# Antibody Fv substitutions against an archaeal Lrp/AsnC family transcriptional regulator

Target sequence: MAKLSKAKRGKKRWIGLMIDQKPISRSILEEKIDETMQGIDWKLYDLVGSDLHTVAILKTSLGDSQEAKDRINSIEGISTLTTSGKIRLVRERLSINK

Starting heavy and light chains, each numbered sequentially: VH: QVQLVQSGAEVKKPGASVKVSCKASGYTFAKSWINWMRQAPGQGLEWMGWIIVALARPTYADKFQGRVTFTLDTSISTAYMELSRLRSDDTAVYYCARIYNRNISTNPLDIWGQGTLVTVSS VL: DVVMTQSPLSLPVTLGQPASISCRSSQSVVEDDGTNDLHWYLQKPGQSPQLLIYEASKRFSGVPDRFSGSGSGTDFTLKISRVEAEDVGVYYCMQGVHIPITFGQGTKLEIK

In silico complex, binder last:
Amino acid sequence: MAKLSKAKRGKKRWIGLMIDQKPISRSILEEKIDETMQGIDWKLYDLVGSDLHTVAILKTSLGDSQEAKDRINSIEGISTLTTSGKIRLVRERLSINK
Amino acid sequence: QVQLVQSGAEVKKPGASVKVSCKASGYTFAKSWINWMRQAPGQGLEWMGWIIVALARPTYADKFQGRVTFTLDTSISTAYMELSRLRSDDTAVYYCARIYNRNISTNPLDIWGQGTLVTVSS
Amino acid sequence: DVVMTQSPLSLPVTLGQPASISCRSSQSVVEDDGTNDLHWYLQKPGQSPQLLIYEASKRFSGVPDRFSGSGSGTDFTLKISRVEAEDVGVYYCMQGVHIPITFGQGTKLEIK
């Protein structure tokens, strides 16, 4: 059940993540995030791995975004990079061509 | 003290390359995005691109694509900008500057290097 | 590319008088949450630029309270309530939303 007004429920935040470990599967990354994100609606997008890092985009509501960032930054080896209300701006900043 | 310290002035001939260094201290280098700007004599500021330090991932302004390369040596907290096939209109002061605050959606440049004069003349 | 247009480009001011600098962007520089990715810098003679105002209206650490910023969307203003000799230099606005990052042409503030 949403506590926010109808207008605020429609607003999203897109948070660019870096995982500084070896490439990680979506399911393992989702399990790590889920352990700290109790009570927050979230979804992963754009999971892109390289030899050294994984980059992903986390979607949350506007109302949850600061708490989500704080919880994500508490996970060892995961950090936030950039945030926007538009996924296109996050993709552009991180050079994720979609 | 948070600072970015750049390498010294350079004089180059047309057709050469130049590599400018930008050494970070007083903060966690990997948490920053290093930006490069230049300023021709008597002119304004021009953004050349940035590198996301944590990812070693550069983005270049279209004007410089193909001539500029951003690299890192994270063991000494240093970023590099190399500009090739120099022309006389590349004469400018080159600046590095950081974006650091990961918790906001905006991109202010809060700390700047002192600048590096690159003079291209025959 | 987002064009940032400053006015005036030259601003002679009497010491102790107010000054005002306008910056207009060719596209909106606001995020969906109302945050403006618009920043002001001062380049004093012989120095590198230094951040004065970020997100249109927030003073950076150590910046005197005689500096203030306002505006939203495409129209922004930097004000100095009482100009001091140390305020001489070139003022730049910058947008950070759209790649490439772009600066205004600069406004040279001089004491007359």

Every structure and effect described here comes from computational prediction, not measurement.

## Heavy Arg57→Ala

Is predicted binding lower or higher after heavy Arg57→Ala?

Result: Neither; essentially the same. Alanine gives up arginine's hydrogen bond to the target's Leu94 backbone and its contact with Ser95, so these seem dispensable. The starting design remains the reference, the best so far and the base for the next design.

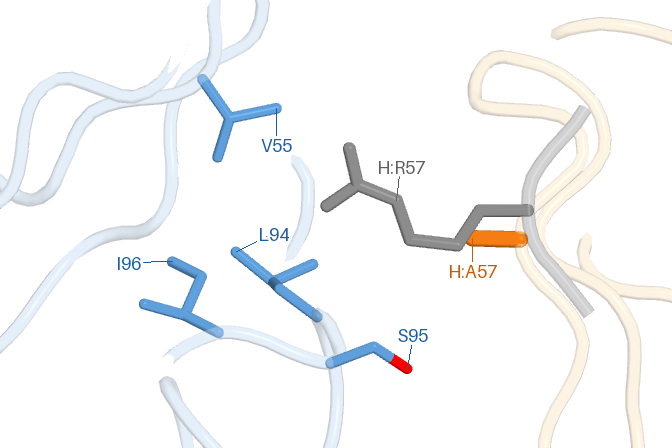
Heavy Arg57→Ala near target Leu94 and Ser95, with the old side chain gray, the new one orange and target residues blue. The close-ups each come from a single predicted structure, whose polar contacts are dashed; the text goes by what most predictions agree on, which may be fewer bonds.

## Heavy Leu55→Glu / light Glu31→Tyr

Does heavy Leu55→Glu / light Glu31→Tyr sacrifice predicted binding strength?

Result: Yes, a great deal. In the reference, heavy Leu55 nestles among target Met18, His53, Val55 and Leu81, while light Glu31 hydrogen-bonds to target Ser84 and forms a salt bridge with Arg93. The variant cannot be placed reliably. Charge in a greasy patch or the missing salt bridge could be responsible.

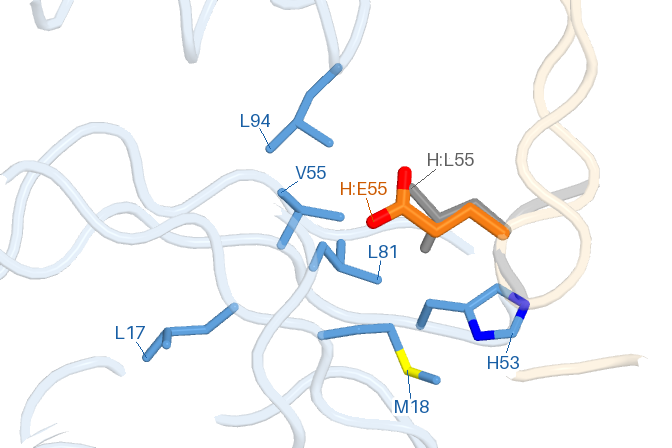
Heavy Leu55→Glu, laid onto the reference pose, near target Met18, Val55 and Leu81.

## Heavy Leu55→Thr

Is heavy Leu55→Thr expected to disrupt association?

Result: Yes, severely. No dependable binding arrangement emerges. Threonine is probably too short and polar to replace leucine against target Met18, Val55 and Leu81.

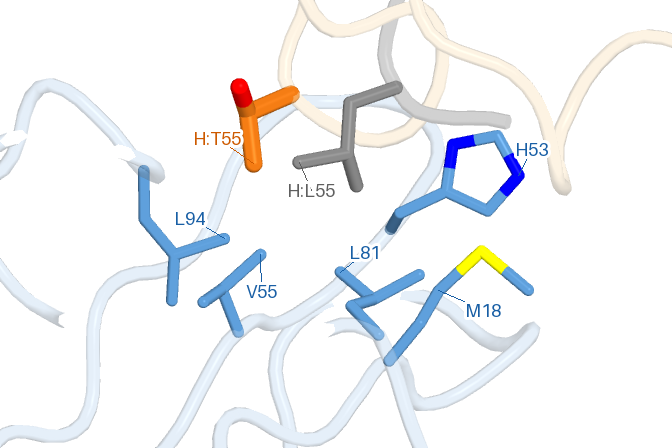
Heavy Leu55→Thr near target Met18, His53, Val55 and Leu81.

## Heavy Ala54→Gln

With heavy Ala54→Gln, is the modelled complex more or less stable?

Result: About equally stable. Alanine's backbone hydrogen-bonds to target His53; glutamine instead lies against target Met18 and Leu81 and hydrogen-bonds to Ser79. The exchange brings no evident advantage, and alanine stays.

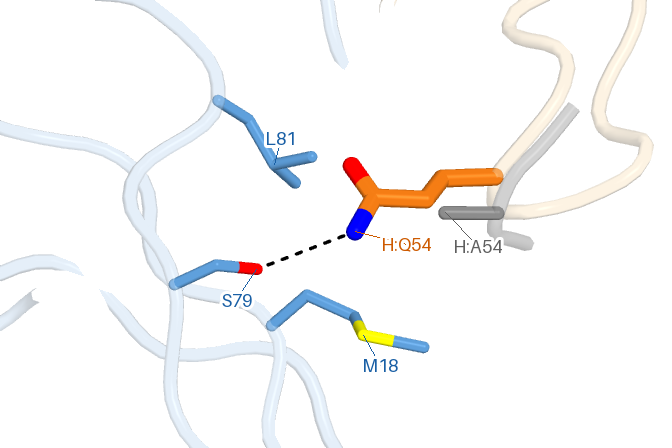
Heavy Ala54→Gln near target Met18, Ser79 and Leu81.

## Heavy Arg102→Tyr

Is the binder improved by heavy Arg102→Tyr?

Result: It appears not; predicted binding worsens. This CDR-H3 arginine only grazes target Asn73 and Thr80. With tyrosine the binder's placement is uncertain, perhaps because a rigid ring is harder to accommodate.

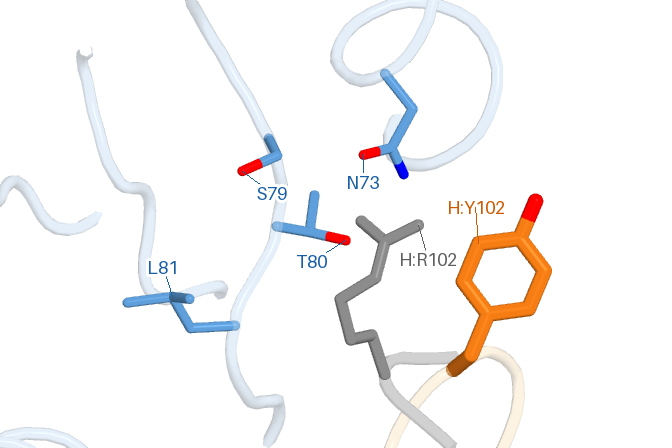
Heavy Arg102→Tyr near target Asn73 and Thr80.

## Heavy Arg57→Leu / light Glu31→His

Assume heavy Arg57→Leu / light Glu31→His is introduced. Is binding predicted to drop?

Result: Yes, sharply, and the new contacts cannot be trusted. Since heavy position 57 tolerates alanine, suspicion falls on light His31, which lacks the negative charge to pair with target Arg93. Neither substitution is tested alone, however.

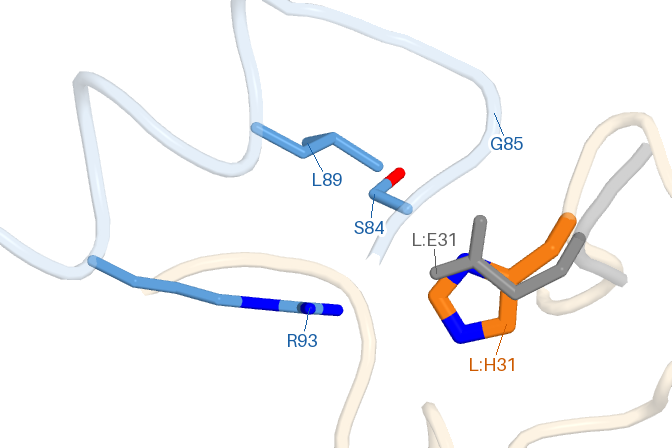
Light Glu31→His near target Ser84 and Arg93.

## Heavy Leu55→Ile / light Glu31→Val

Is computed binding lower or higher after heavy Leu55→Ile / light Glu31→Val?

Result: Much lower, with no reliable arrangement of the complex. Isoleucine branches closer to the backbone than leucine and may fit the hydrophobic patch poorly. Valine cannot reproduce glutamate's polar bonds to target Ser84 and Arg93. Either could explain the loss.

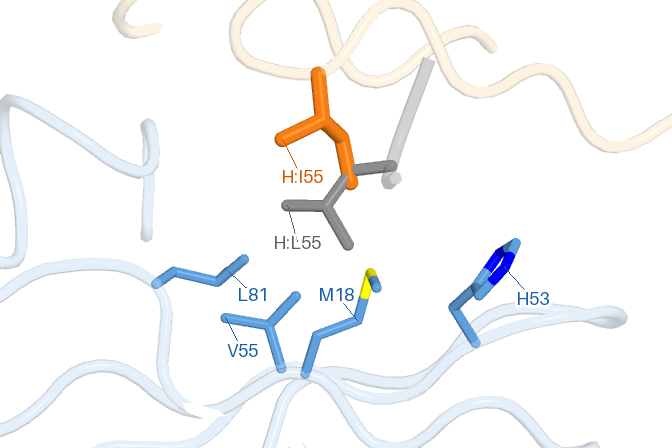
Heavy Leu55→Ile near target Met18, Val55 and Leu81.

## Light Ile99→Glu

Does light Ile99→Glu sacrifice binding strength?

Result: Yes, the predicted loss is large. This CDR-L3 isoleucine rests against target Glu92. The variant's position is unresolved, but repulsion between neighbouring glutamates is a plausible cause.

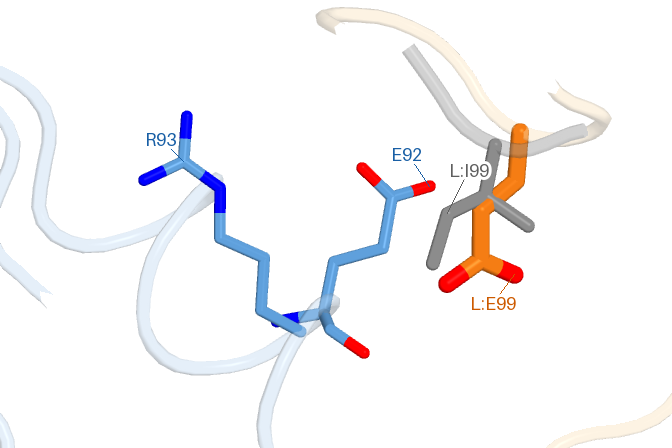
Light Ile99→Glu, laid onto the reference pose, near target Glu92 and Arg93.

## Heavy Ile104→Phe

Does heavy Ile104→Phe disrupt the modelled association?

Result: Yes, badly. The isoleucine has no consistent contact with the target and the variant cannot be placed with confidence, so contacts do not explain this. The ring might distort CDR-H3.

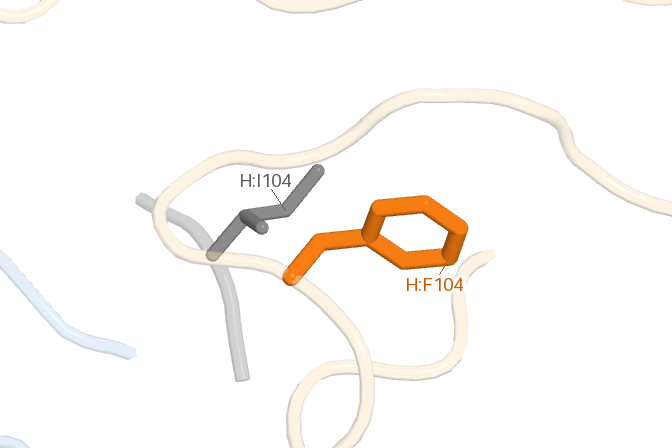
Heavy Ile104→Phe, with no target residue close enough to draw.

## Heavy Arg57→Ser

Would heavy Arg57→Ser make the complex more or less stable?

Result: About equally stable, by prediction. Serine loses the hydrogen bond to target Leu94 and merely brushes Ser95, again suggesting that the long, charged side chain is optional. The reference is unchanged.

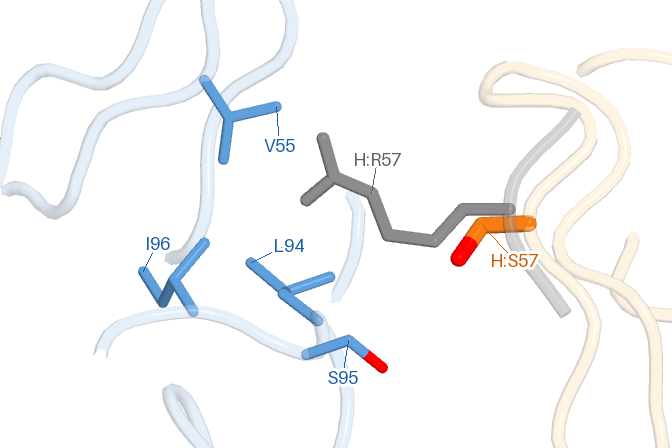
Heavy Arg57→Ser near target Leu94 and Ser95.

## Heavy Asn107→Ala

Does heavy Asn107→Ala improve the binder?

Result: It appears so; predicted binding strengthens. Asparagine skims target Arg93, and alanine makes no lasting contact. The benefit may be indirect: heavy Asn103 gains packing against target Lys69 and Thr82 and a hydrogen bond to Thr80, although heavy Ala54 loses its bond to target His53. This design becomes the reference.

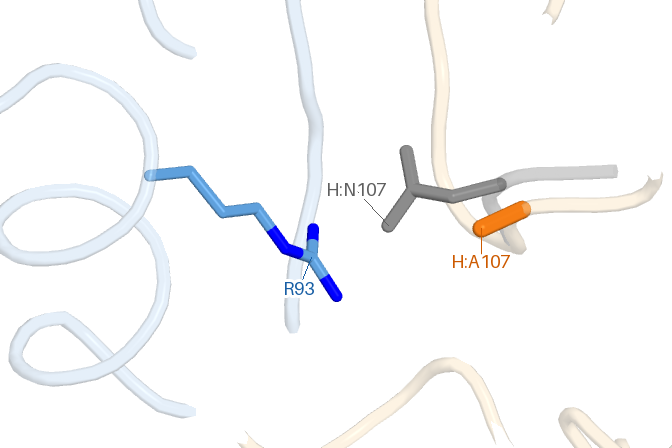
Heavy Asn107→Ala near target Arg93.

## Heavy Arg102→Gly

Suppose heavy Arg102→Gly is introduced. Is binding predicted to drop?

Result: No, it is predicted to rise. Glycine keeps faint contact with target Thr80 and Leu81 but not Asn73, and heavy Ala54 loses contact with target Met18. No added contact explains the gain; less bulk or a freer backbone may help the loop settle. Glycine is carried forward.

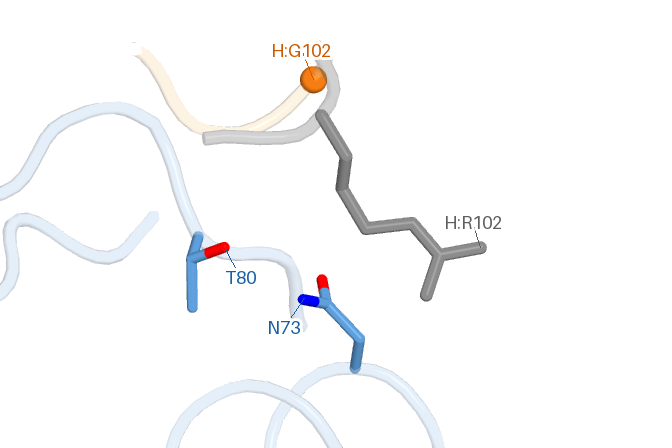
Heavy Arg102→Gly near target Asn73 and Thr80.

## Light Val97→Leu / Ile99→Leu

Is expected binding lower or higher after light Val97→Leu / Ile99→Leu?

Result: Higher. Light Leu97 packs against target Leu89, which the shorter valine scarcely reaches in the reference, while light Leu99 maintains contact with target Glu92. Heavy Ala54 also regains target Met18. Better nonpolar packing may help, though neither substitution is isolated. Both join the reference.

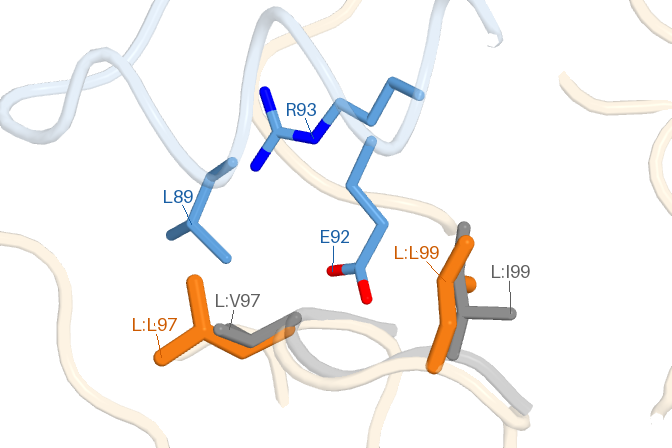
Light Val97→Leu / Ile99→Leu near target Leu89, Glu92 and Arg93.

## Heavy Ile52→Leu / Ala107→Asn

Does heavy Ile52→Leu / Ala107→Asn sacrifice binding strength?

Result: No, predicted strength improves. Leucine, like isoleucine, sits against target Leu94, and the restored asparagine grazes target Arg93. Heavy Ala30 now meets target Met18 and His53, and heavy Lys31 also reaches that methionine, while heavy Leu55 leaves target Met18, His53 and Leu81. This redistribution may underlie the gain, which belongs to the pair. Both are kept.

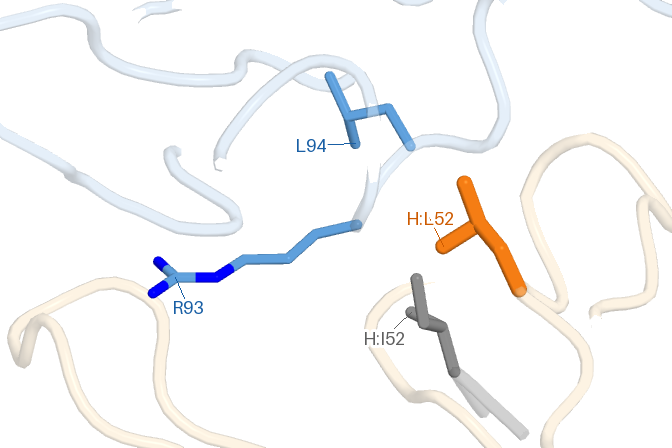
Heavy Ile52→Leu near target Arg93 and Leu94.

## Heavy Trp33→Met / Gly102→Thr

Is heavy Trp33→Met / Gly102→Thr predicted to disrupt association?

Result: Yes, severely. Tryptophan spans target Leu81, Thr82 and Arg93 and hydrogen-bonds to that arginine's backbone; methionine retains only the Arg93 packing. Threonine preserves glycine's backbone bond to target Thr80, and heavy Arg57 adds a backbone bond to target Ser95. Losing the broad ring is the likelier cause, though added bulk at heavy position 102 may contribute.

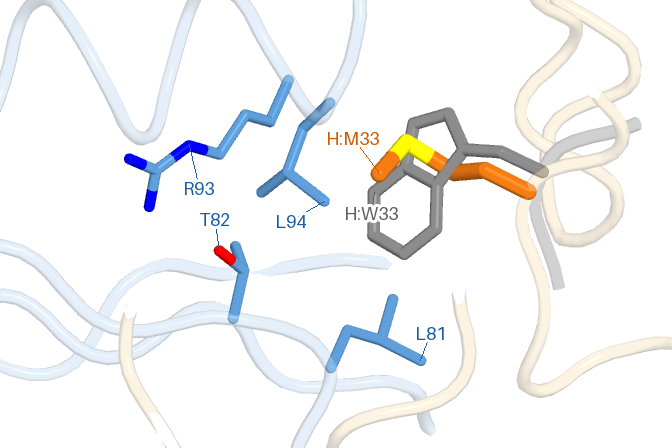
Heavy Trp33→Met near target Leu81, Thr82 and Arg93.

## Heavy Trp50→Gly / light Leu99→Arg

With heavy Trp50→Gly / light Leu99→Arg, is the computed complex more or less stable?

Result: Less stable. Glycine forfeits tryptophan's contact with target Arg93. Light Arg99 keeps the packing against target Glu92 and hydrogen-bonds to its backbone, and light Asp32 reaches target Lys86. These additions apparently cannot offset the missing ring, though the effects are not separated.

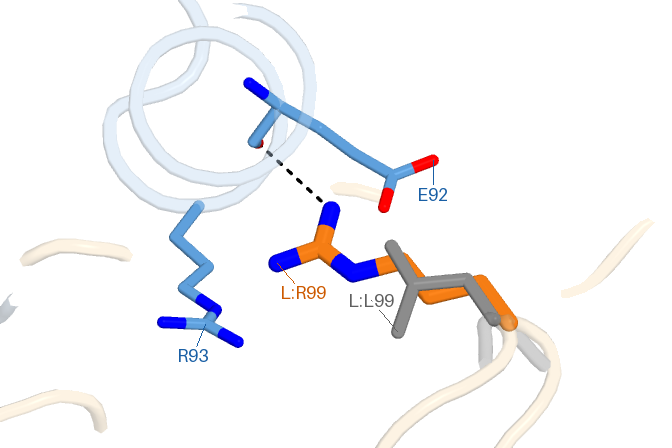
Light Leu99→Arg near target Glu92 and Arg93.

## Heavy Arg57→Gly

Assume heavy Arg57→Gly is introduced. Is binding predicted to drop?

Result: No, it is predicted to stay level. In the reference, arginine touches target Ser95 and hydrogen-bonds to its backbone. Glycine bonds to that serine through its own backbone, so a side chain seems unnecessary. The reference stands.

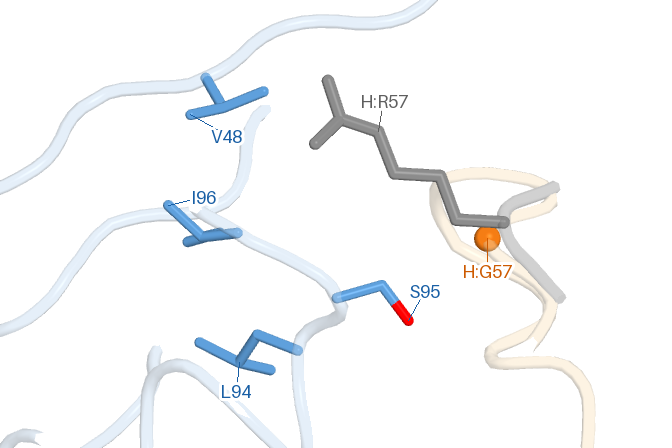
Heavy Arg57→Gly near target Leu94 and Ser95.

## What this target wants from a binder

The best design overall carries heavy Ile52→Leu / Arg102→Gly and light Val97→Leu / Ile99→Leu, and is predicted to bind far better than the start.

Its sequence: VH: QVQLVQSGAEVKKPGASVKVSCKASGYTFAKSWINWMRQAPGQGLEWMGWILVALARPTYADKFQGRVTFTLDTSISTAYMELSRLRSDDTAVYYCARIYNGNISTNPLDIWGQGTLVTVSS VL: DVVMTQSPLSLPVTLGQPASISCRSSQSVVEDDGTNDLHWYLQKPGQSPQLLIYEASKRFSGVPDRFSGSGSGTDFTLKISRVEAEDVGVYYCMQGLHLPITFGQGTKLEIK

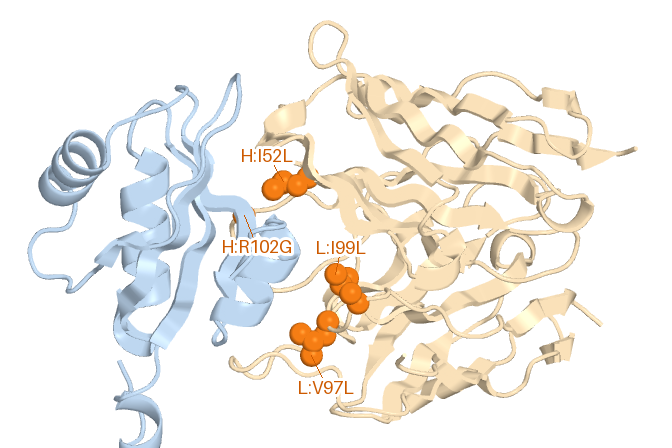
The whole final complex, target pale blue and binder pale orange, with side chains that differ from the start as orange spheres.

The predictions favor surrounding target Arg93 with large aromatic side chains at heavy positions 33 and 50 and an acid at light 31, although these are only varied alongside other substitutions. They favor leucine at heavy 55, finally beside target Val48 and Val55. Paired substitutions also support leucine at heavy 52, against target Leu94, and at light 97 and 99, near the target helix bearing Leu89 and Glu92. Glycine suits heavy 102, whose backbone bonds to target Thr80.

Heavy 57 tolerates small residues, and heavy 54 accepts glutamine. The predictions argue against polar residues at heavy 55, an acid at light 99, aromatic rings at heavy 102 or 104, and stripping away the side chains around target Arg93.